# Shaping a minibinder for shikimate kinase

A methionine sits among the glycines of the phosphate-binding loop in shikimate kinase from Actinomycetes, and our 91-residue minibinder is modelled against the surface around it. Nothing here is measured: every structure and every outcome is a prediction.

Target sequence: MTVNRKRIKSRPAAVLIGFMGAGKSTVGKLVAELLGVDFVDADEEIVRVVGRSIPEIFAEDGAPAFRDIERRVVLDLLTRGGVVSLGGGAVMTTAIADALAEHRVVYLSIDPAEGYARAQGSDRPLLAGEDPETRYRELLNERHDTYAGLATVAVDAGAGSAEQVADAVVAALADYLIPERNFP

Starting binder: MTVNEIVALFFEDYDDEVRKAKKEAGGNELVYLMKLAVLLRKYLDENPDEENKEEDDTIYEFLDYAISSDQTVELLSGFFFADPEVKEKYA

The predicted pose of the binder on its target:
Amino acid sequence: MTVNRKRIKSRPAAVLIGFMGAGKSTVGKLVAELLGVDFVDADEEIVRVVGRSIPEIFAEDGAPAFRDIERRVVLDLLTRGGVVSLGGGAVMTTAIADALAEHRVVYLSIDPAEGYARAQGSDRPLLAGEDPETRYRELLNERHDTYAGLATVAVDAGAGSAEQVADAVVAALADYLIPERNFP
Amino acid sequence: MTVNEIVALFFEDYDDEVRKAKKEAGGNELVYLMKLAVLLRKYLDENPDEENKEEDDTIYEFLDYAISSDQTVELLSGFFFADPEVKEKYA
């Protein structure tokens, strides 16, 4: 039996979802290196395809127009190989969430306090309340169940270095890759 | 009003609050930009205008998009400082 080399379309080896501070781009690049494939950040791809910054798209065209662009770019990325990281809000779009059911989705989870500290470049906690960390925590808590429900696997982004997290991602995906590599 | 006009008016109306936020951030760019996001939400909450509802909704949605992204600093900086006069005064 010939191996599956007559496939007519590609799919990402992994799709990374998660919130600011989880390290999707850093971990995603490392995972792509380990797997010998390209890495694409969906936000960067939006900018490349449209030729305008995301703040410009929002400010000039509005949120619905941005959501339409995001949907089209992400759905196209899901037809290619590589490792893809999605913007934290992408999964809130029904068409994207539905498409992810067919893919290897890795949720890089992180505790809100740790995620916020990583994003600002400091381990010192900020006081809760009406400060910026409060909105970060609220939004992450609102989205956690959605991320977890879409994920094939969840990996704790706080469990170690970016290299250790990337190794854990590849290990977690191995059970999903072995049957395909062994194609009768 | 356009989104950029609303942002410019925010900086004008909340000049004292913005300057305080910059001082409190102590040179940390992400903290400053996140404090600006908090202030802008407060400004919109306190100054609702039916004629700007779509623009206000766009701002709320963008702010959530930015804080959930790996590129928060780039997104918020490009948003708040799109106007060169605002950038010169407040960046």
């Amino acid at each position: 039996m010939t191996v599956n080399r007559k496939r007519i379309k590609s799919r990402p080896a992994a799709v990374l979802i998660g919130f600011m501070g989880a390290g999707k781009s850093t971990v995603g690049k490392l995972v792509a290196e380990l797997l010998g494939v390209d890495f694409v950040d969906a936000d960067e791809e939006i900018v490349r395809v449209v030729g305008r910054s995301i703040p410009e798209i929002f400010a000039e065209d509005g949120a619905p127009a941005f959501r339409d662009i995001e949907r089209r770019v992400v759905l196209d990325l899901l037809t290619r190989g590589g490792v893809v990281s999605l913007g934290g809000g992408a999964v809130m779009t029904t068409a994207i969430a539905d498409a992810l059911a067919e893919h290897r989705v890795v949720y890089l989870s992180i505790d809100p306090a740790e995620g916020y500290a990583r994003a600002q470049g400091s381990d010192r906690p900020l006081l809760a309340g009406e400060d910026p960390e409060t909105r970060y925590r609220e939004l992450l808590n609102e989205r956690h169940d959605t991320y977890a429900g879409l994920a094939t696997v969840a990996v704790d982004a706080g469990a170690g270095s970016a290299e250790q997290v990337a190794d854990a991602v590849v290990a977690a995906l191995a059970d999903y890759l072995i049957p395909e590599r062994n194609f009768p | 009003m356009t989104v950029n006009e609303i942002v410019a008016l925010f900086f004008e109306d909340y000049d004292d609050e913005v300057r305080k936020a910059k001082k409190e951030a102590g040179g940390n760019e992400l903290v400053y930009l996140m404090k600006l996001a908090v202030l802008l939400r407060k400004y919109l909450d306190e100054n609702p205008d039916e004629e700007n509802k779509e623009e206000d909704d766009t701002i709320y949605e963008f702010l959530d998009y930015a804080i959930s992204s790996d590129q928060t600093v780039e997104l918020l900086s490009g948003f708040f400082f799109a106007d060169p006069e605002v950038k010169e005064k407040y960046a």

That methionine is target M20. Every substitution is made in the binder, and each design is built from and compared with the incumbent, the best design so far.

## G78->W

Problem: What does G78->W do in helix 4?

Solution: It makes a far poorer predicted binder. G78 only grazes target P55, and with tryptophan no reliable pose emerges. There is probably no room for so large a ring. The starting design stays.

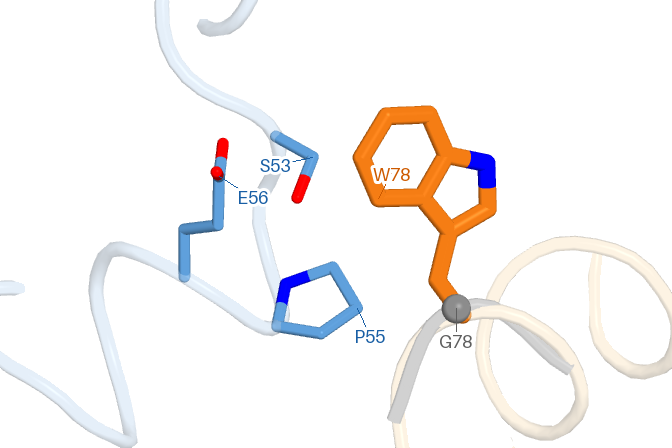
G78->W near target S53, P55 and E56, with the old side chain gray, the new one orange and target residues blue. Only one of the repeated predictions is pictured each time, with dashes for its possible hydrogen bonds; the text counts only contacts that most of the models share.

## N4->A and V31->I

Problem: How do N4->A in helix 1 and V31->I in helix 2 fare together?

Solution: The pair is a poorer predicted binder and is dropped. Alanine loses N4's faint contact with target A59, while isoleucine rests against target Q120 as valine does. These small differences do not clearly explain the decline.

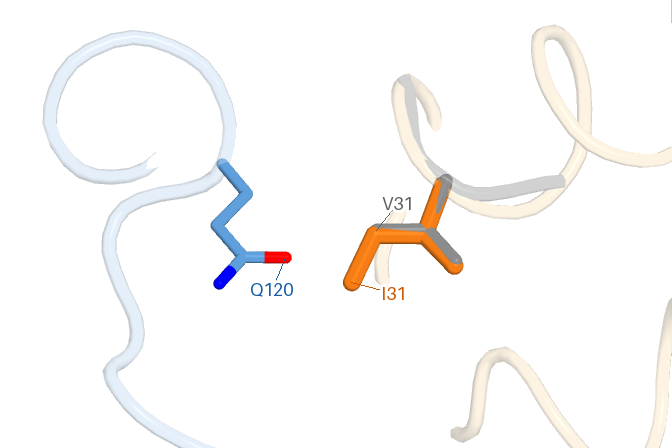
V31->I beside target Q120.

## D83->N

Problem: What follows when D83->N removes a charge from a loop?

Solution: Predicted binding is about the same, so the incumbent stays. Neither residue has lasting contact with the target, which likely makes the charge unimportant.

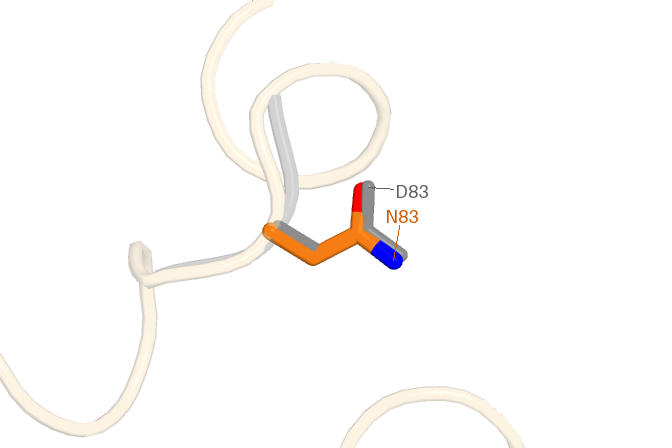
D83->N, with no target residue close enough to show.

## I67->Y

Problem: How does helix 3 take I67->Y?

Solution: The result is a poorer predicted binder, and isoleucine stays. Tyrosine keeps the packing against target R135 and L139 and adds Y136, while binder M34 gains target M20 and Y116. The added contacts do not explain the loss; perhaps the ring fits awkwardly.

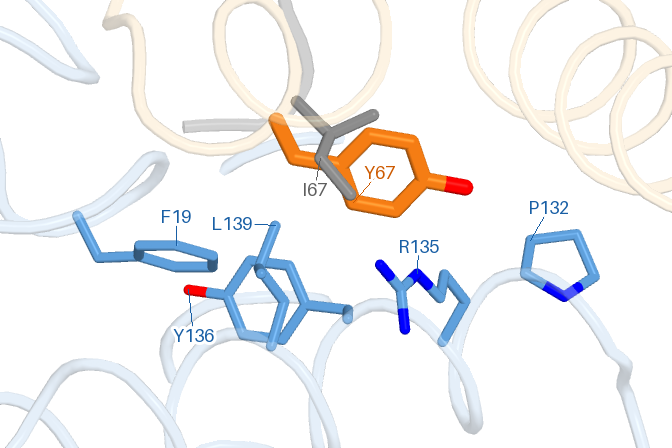
I67->Y among target F19, P132, R135, Y136 and L139.

## D70->L

Problem: What comes of D70->L, in the loop after helix 3?

Solution: This is a much poorer predicted binder, with no trustworthy pose, and it is discarded. Aspartate forms a salt bridge with target K24 and hydrogen bonds with target S25, including its backbone. Phosphate-binding loops are built to hold negative groups, so the carboxylate plausibly stands in for phosphate, as leucine cannot.

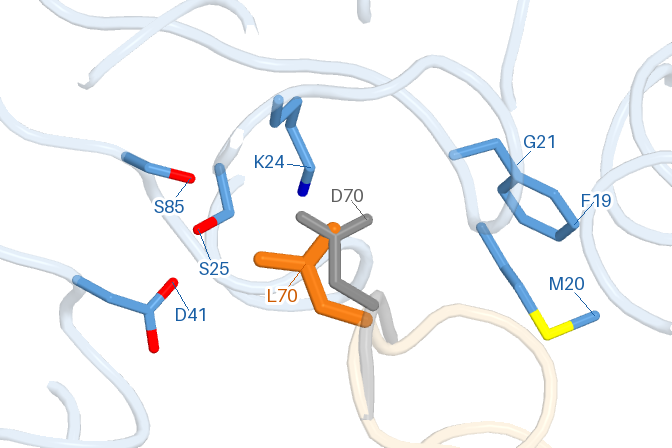
D70->L near target M20, K24, S25 and D41.

## E61->Q and F62->H

Problem: What do E61->Q and F62->H do to helix 3?

Solution: They give a poorer predicted binder and are not kept. Glutamine retains target A63 but loses glutamate's packing on target F58 and salt bridge with target R67. Histidine meets target P55 and F58 as phenylalanine does, though it is more polar. Elsewhere some packing appears, but binder S68 loses its backbone hydrogen bond with target M20. Either substitution could be responsible.

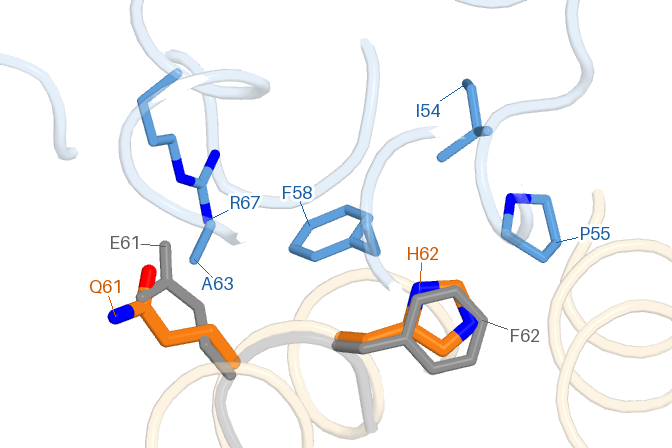
E61->Q and F62->H near target P55, F58, A63 and R67.

## D64->G and Y65->K

Problem: Where do D64->G and Y65->K, also in helix 3, lead?

Solution: To a far poorer predicted binder with no dependable pose, so the incumbent stands. D64 pairs with target R135 and touches L139. Y65 hydrogen-bonds to target D43 and nestles against I54, F58 and F66. Losing the salt bridge, losing the ring or loosening the helix with glycine could each do harm.

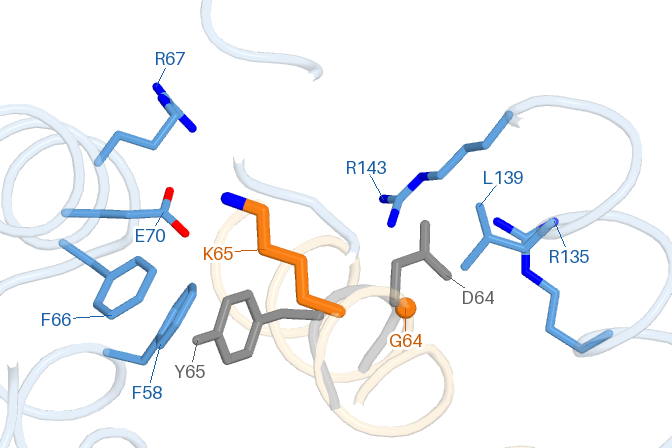
Y65->K and D64->G, overlaid on the incumbent's pose, near target F58, F66, R135 and L139.

## L30->F

Problem: What is the effect of L30->F in helix 2?

Solution: The design is a better predicted binder and becomes the incumbent. Leucine lies against target A119 and Q120; phenylalanine keeps those and reaches M20 and Y116. The ring seems to fill a hydrophobic space that leucine leaves partly open.

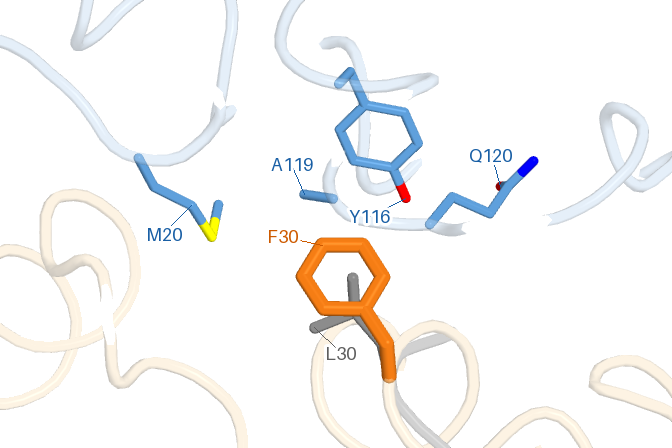
L30->F with target M20, Y116, A119 and Q120.

## E61->R and L75->E

Problem: What happens with E61->R in helix 3 and L75->E in helix 4?

Solution: We get a much poorer predicted binder, with no convincing pose, and keep neither. Arginine would face E61's salt-bridge partner, target R67, with a like charge. Glutamate would put a charge where L75 covers the nonpolar target I54 and P55. Both are plausible causes.

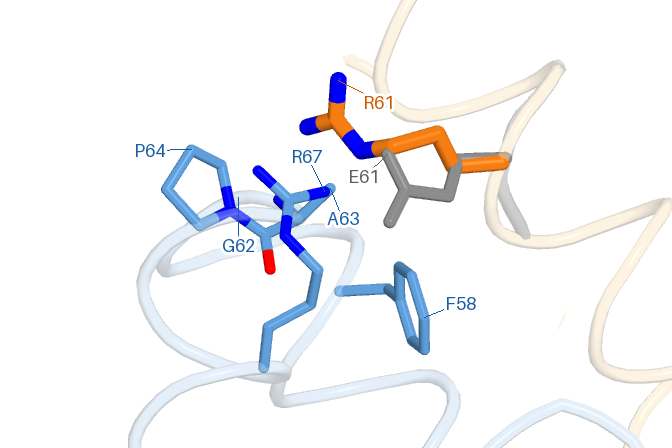
E61->R, overlaid on the incumbent's pose, near target F58, A63 and R67.

## V86->L

Problem: What does V86->L bring to helix 5?

Solution: It is an equally good predicted binder, roughly, and the incumbent remains. Neither side chain steadily touches the target, so the extra carbon probably has nothing there to act on.

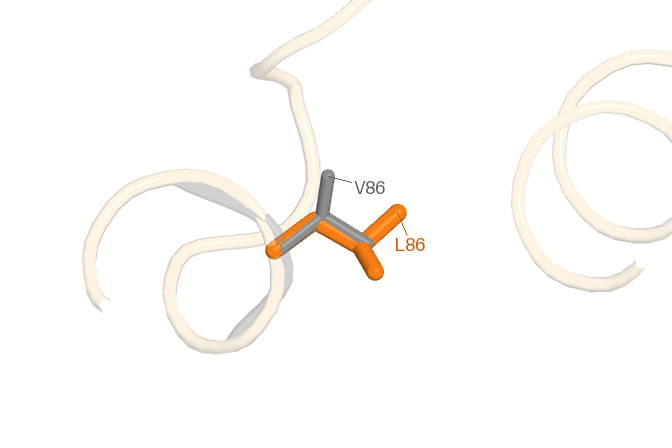
V86->L, with no target residue near enough to draw.

## F62->W

Problem: How does F62->W play out in helix 3?

Solution: It yields a far poorer predicted binder, so phenylalanine stays. Tryptophan keeps target P55 and F58 and adds I54, which does not account for the drop. Since histidine also appears in a poorer design, this spot may favor phenylalanine's particular shape and nonpolar ring.

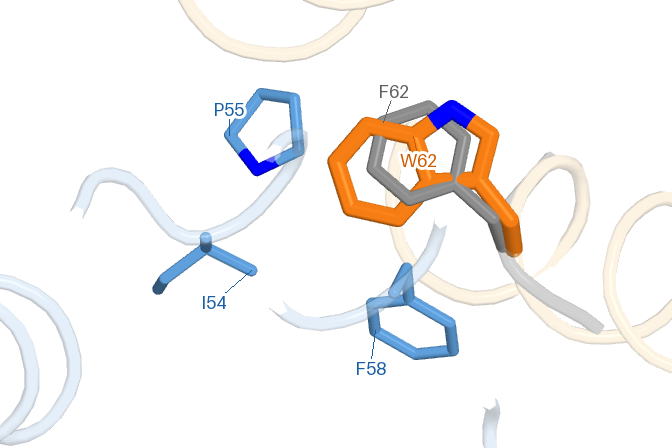
F62->W against target I54, P55 and F58.

## V31->F and D64->H

Problem: What results from V31->F in helix 2 with D64->H in helix 3?

Solution: A much poorer predicted binder results, lacking a credible pose, and is set aside. Phenylalanine may crowd the spot where valine meets target Q120, while histidine gives up the negative charge facing target R135. We cannot separate these effects.

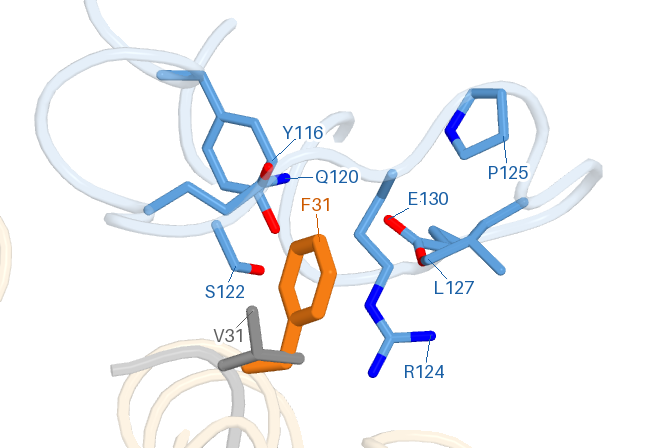
V31->F near target Y116, Q120, R124 and L127.

## E61->V and Q71->K

Problem: How do E61->V in helix 3 and Q71->K in the following loop turn out?

Solution: Together they are a better predicted binder, the new incumbent. Valine gives up the salt bridge with target R67 but packs against target F58 and A63. Glutamine only skims the acidic target D41, D43 and E44, whereas lysine forms salt bridges with D41 and E44. Binder E24 also gains target A128, and some hydrogen bonds of binder S69 and D70 shift or vanish. Charge matching may help, but neither substitution is tested alone.

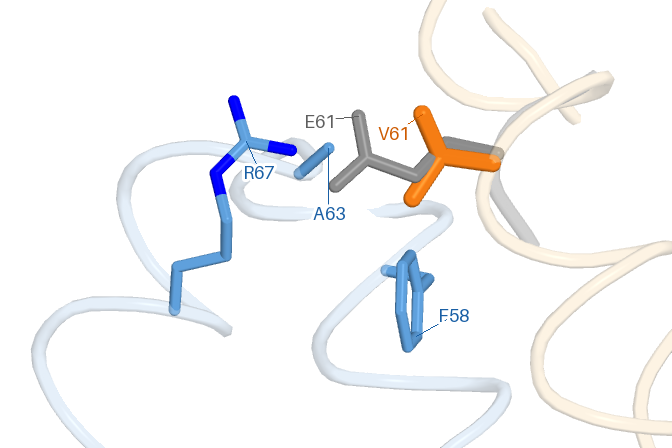
E61->V near target F58, A63 and R67.

## D64->A and S68->N

Problem: What do we get from D64->A and S68->N in helix 3?

Solution: This pair is a far poorer predicted binder, with no reliable pose, and is rejected. Alanine cannot pair with target R135. Serine tucks against target F19 and G88, its backbone bonded to target M20, and asparagine may be too large there. Every design lacking D64 loses its pose, though each carries a second substitution.

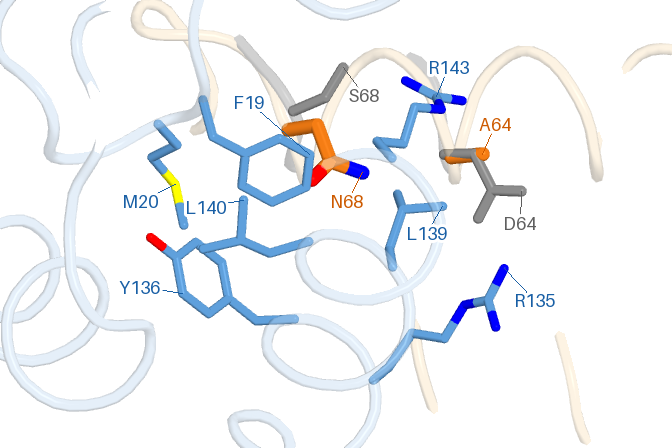
S68->N and D64->A, overlaid on the incumbent's pose, near target F19, M20, R135 and R143.

## F30->T and R41->N

Problem: What do F30->T and R41->N mean for helix 2?

Solution: They make a poorer predicted binder, and the incumbent holds. Threonine keeps target A119 and Q120 but loses M20 and Y116. Asparagine removes a like charge beside target R135, along with the packing there, and binder E24 leaves target A128. The outcome fits the earlier gain from F30, although R41->N may contribute.

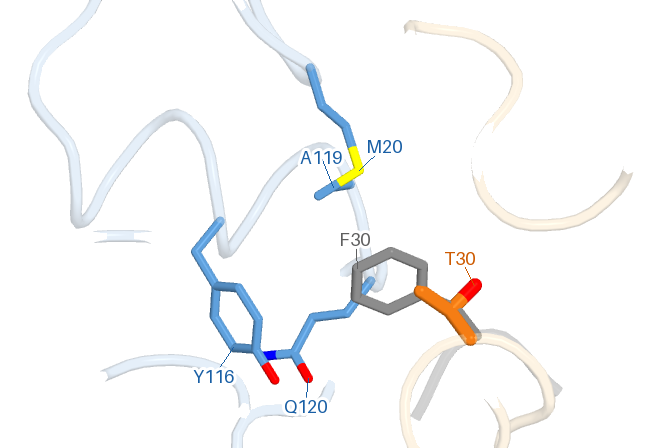
F30->T with target M20, Y116, A119 and Q120.

## K35->H and V61->E

Problem: What comes of K35->H in helix 2 with V61->E in helix 3?

Solution: The combination is a better predicted binder and takes over as incumbent. Histidine rests on target L127, replacing lysine's contact with target P132 and its hydrogen bonds to the backbone of target A128 and E130. Glutamate trades target F58 for the restored salt bridge with target R67. Binder I67 gains target Y136, and binder E24 loses target A128. Either substitution may supply the gain, but valine is evidently dispensable.

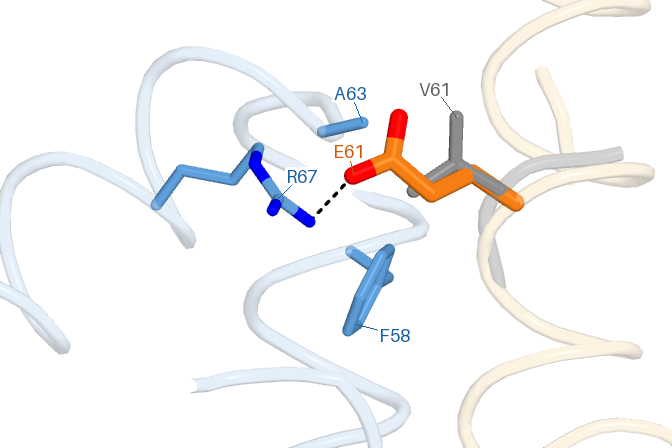
V61->E near target F58, A63 and R67.

## K71->N

Problem: What does K71->N do in the loop after helix 3?

Solution: The design is a comparable predicted binder, so lysine stays. Asparagine replaces the salt bridge to target D41 with a hydrogen bond and loses target E44. Binder S69 regains its hydrogen bond to target D43, while binder I67 loses target Y136. A neutral hydrogen-bonding group apparently serves about as well as the charge.

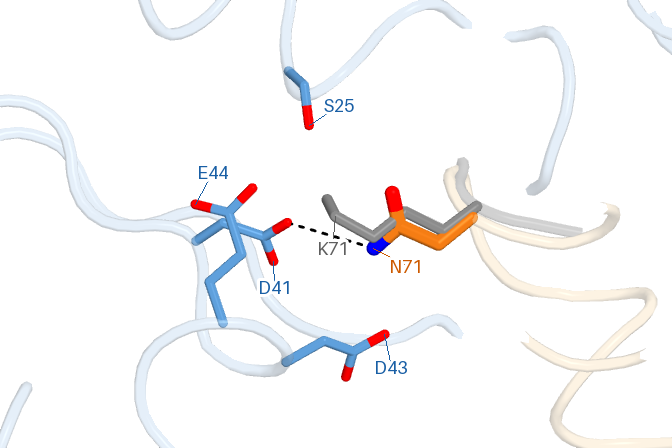
K71->N near target S25, D41, D43 and E44.

## What this target wants

The best design carries L30->F, K35->H and Q71->K, with E61 restored. It is a far better predicted binder than the start, with a confidently modelled interface.

Final binder: MTVNEIVALFFEDYDDEVRKAKKEAGGNEFVYLMHLAVLLRKYLDENPDEENKEEDDTIYEFLDYAISSDKTVELLSGFFFADPEVKEKYA

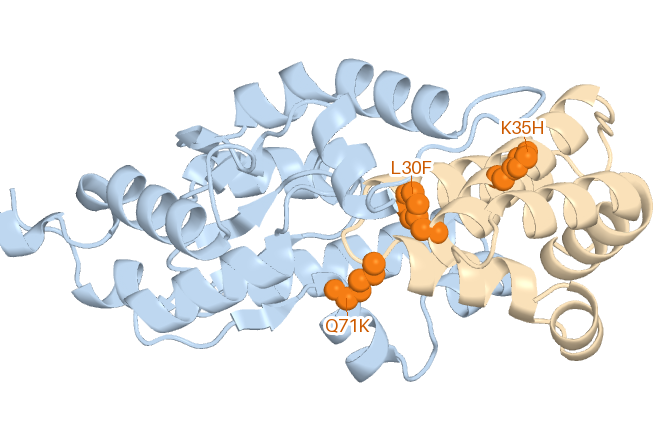
The final complex, target pale blue and binder pale orange, with side chains that differ from the start as orange spheres.

The predictions favor a binder with phenylalanine at 30, reaching target M20 and Y116, phenylalanine at 62 against target P55 and F58, isoleucine at 67 by target L139, and aspartate at 70 in the phosphate-binding loop. Each has support from a single substitution.

With less certainty, since the evidence comes from pairs, they favor binder D64 facing target R135, Y65 among the target's nonpolar side chains, a small S68, and L75 over target I54 and P55. Binder E61 and H35 work well together, and position 71 accepts lysine or asparagine beside target D41.

They disfavor tryptophan at binder positions 62 and 78, tyrosine at 67 and leucine at 70, and probably extra bulk at 31 or a positive charge facing target R67. Substitutions at binder positions 83 and 86, away from the interface, change little. Added contacts alone do not make a better predicted binder; shape and charge must suit the spot.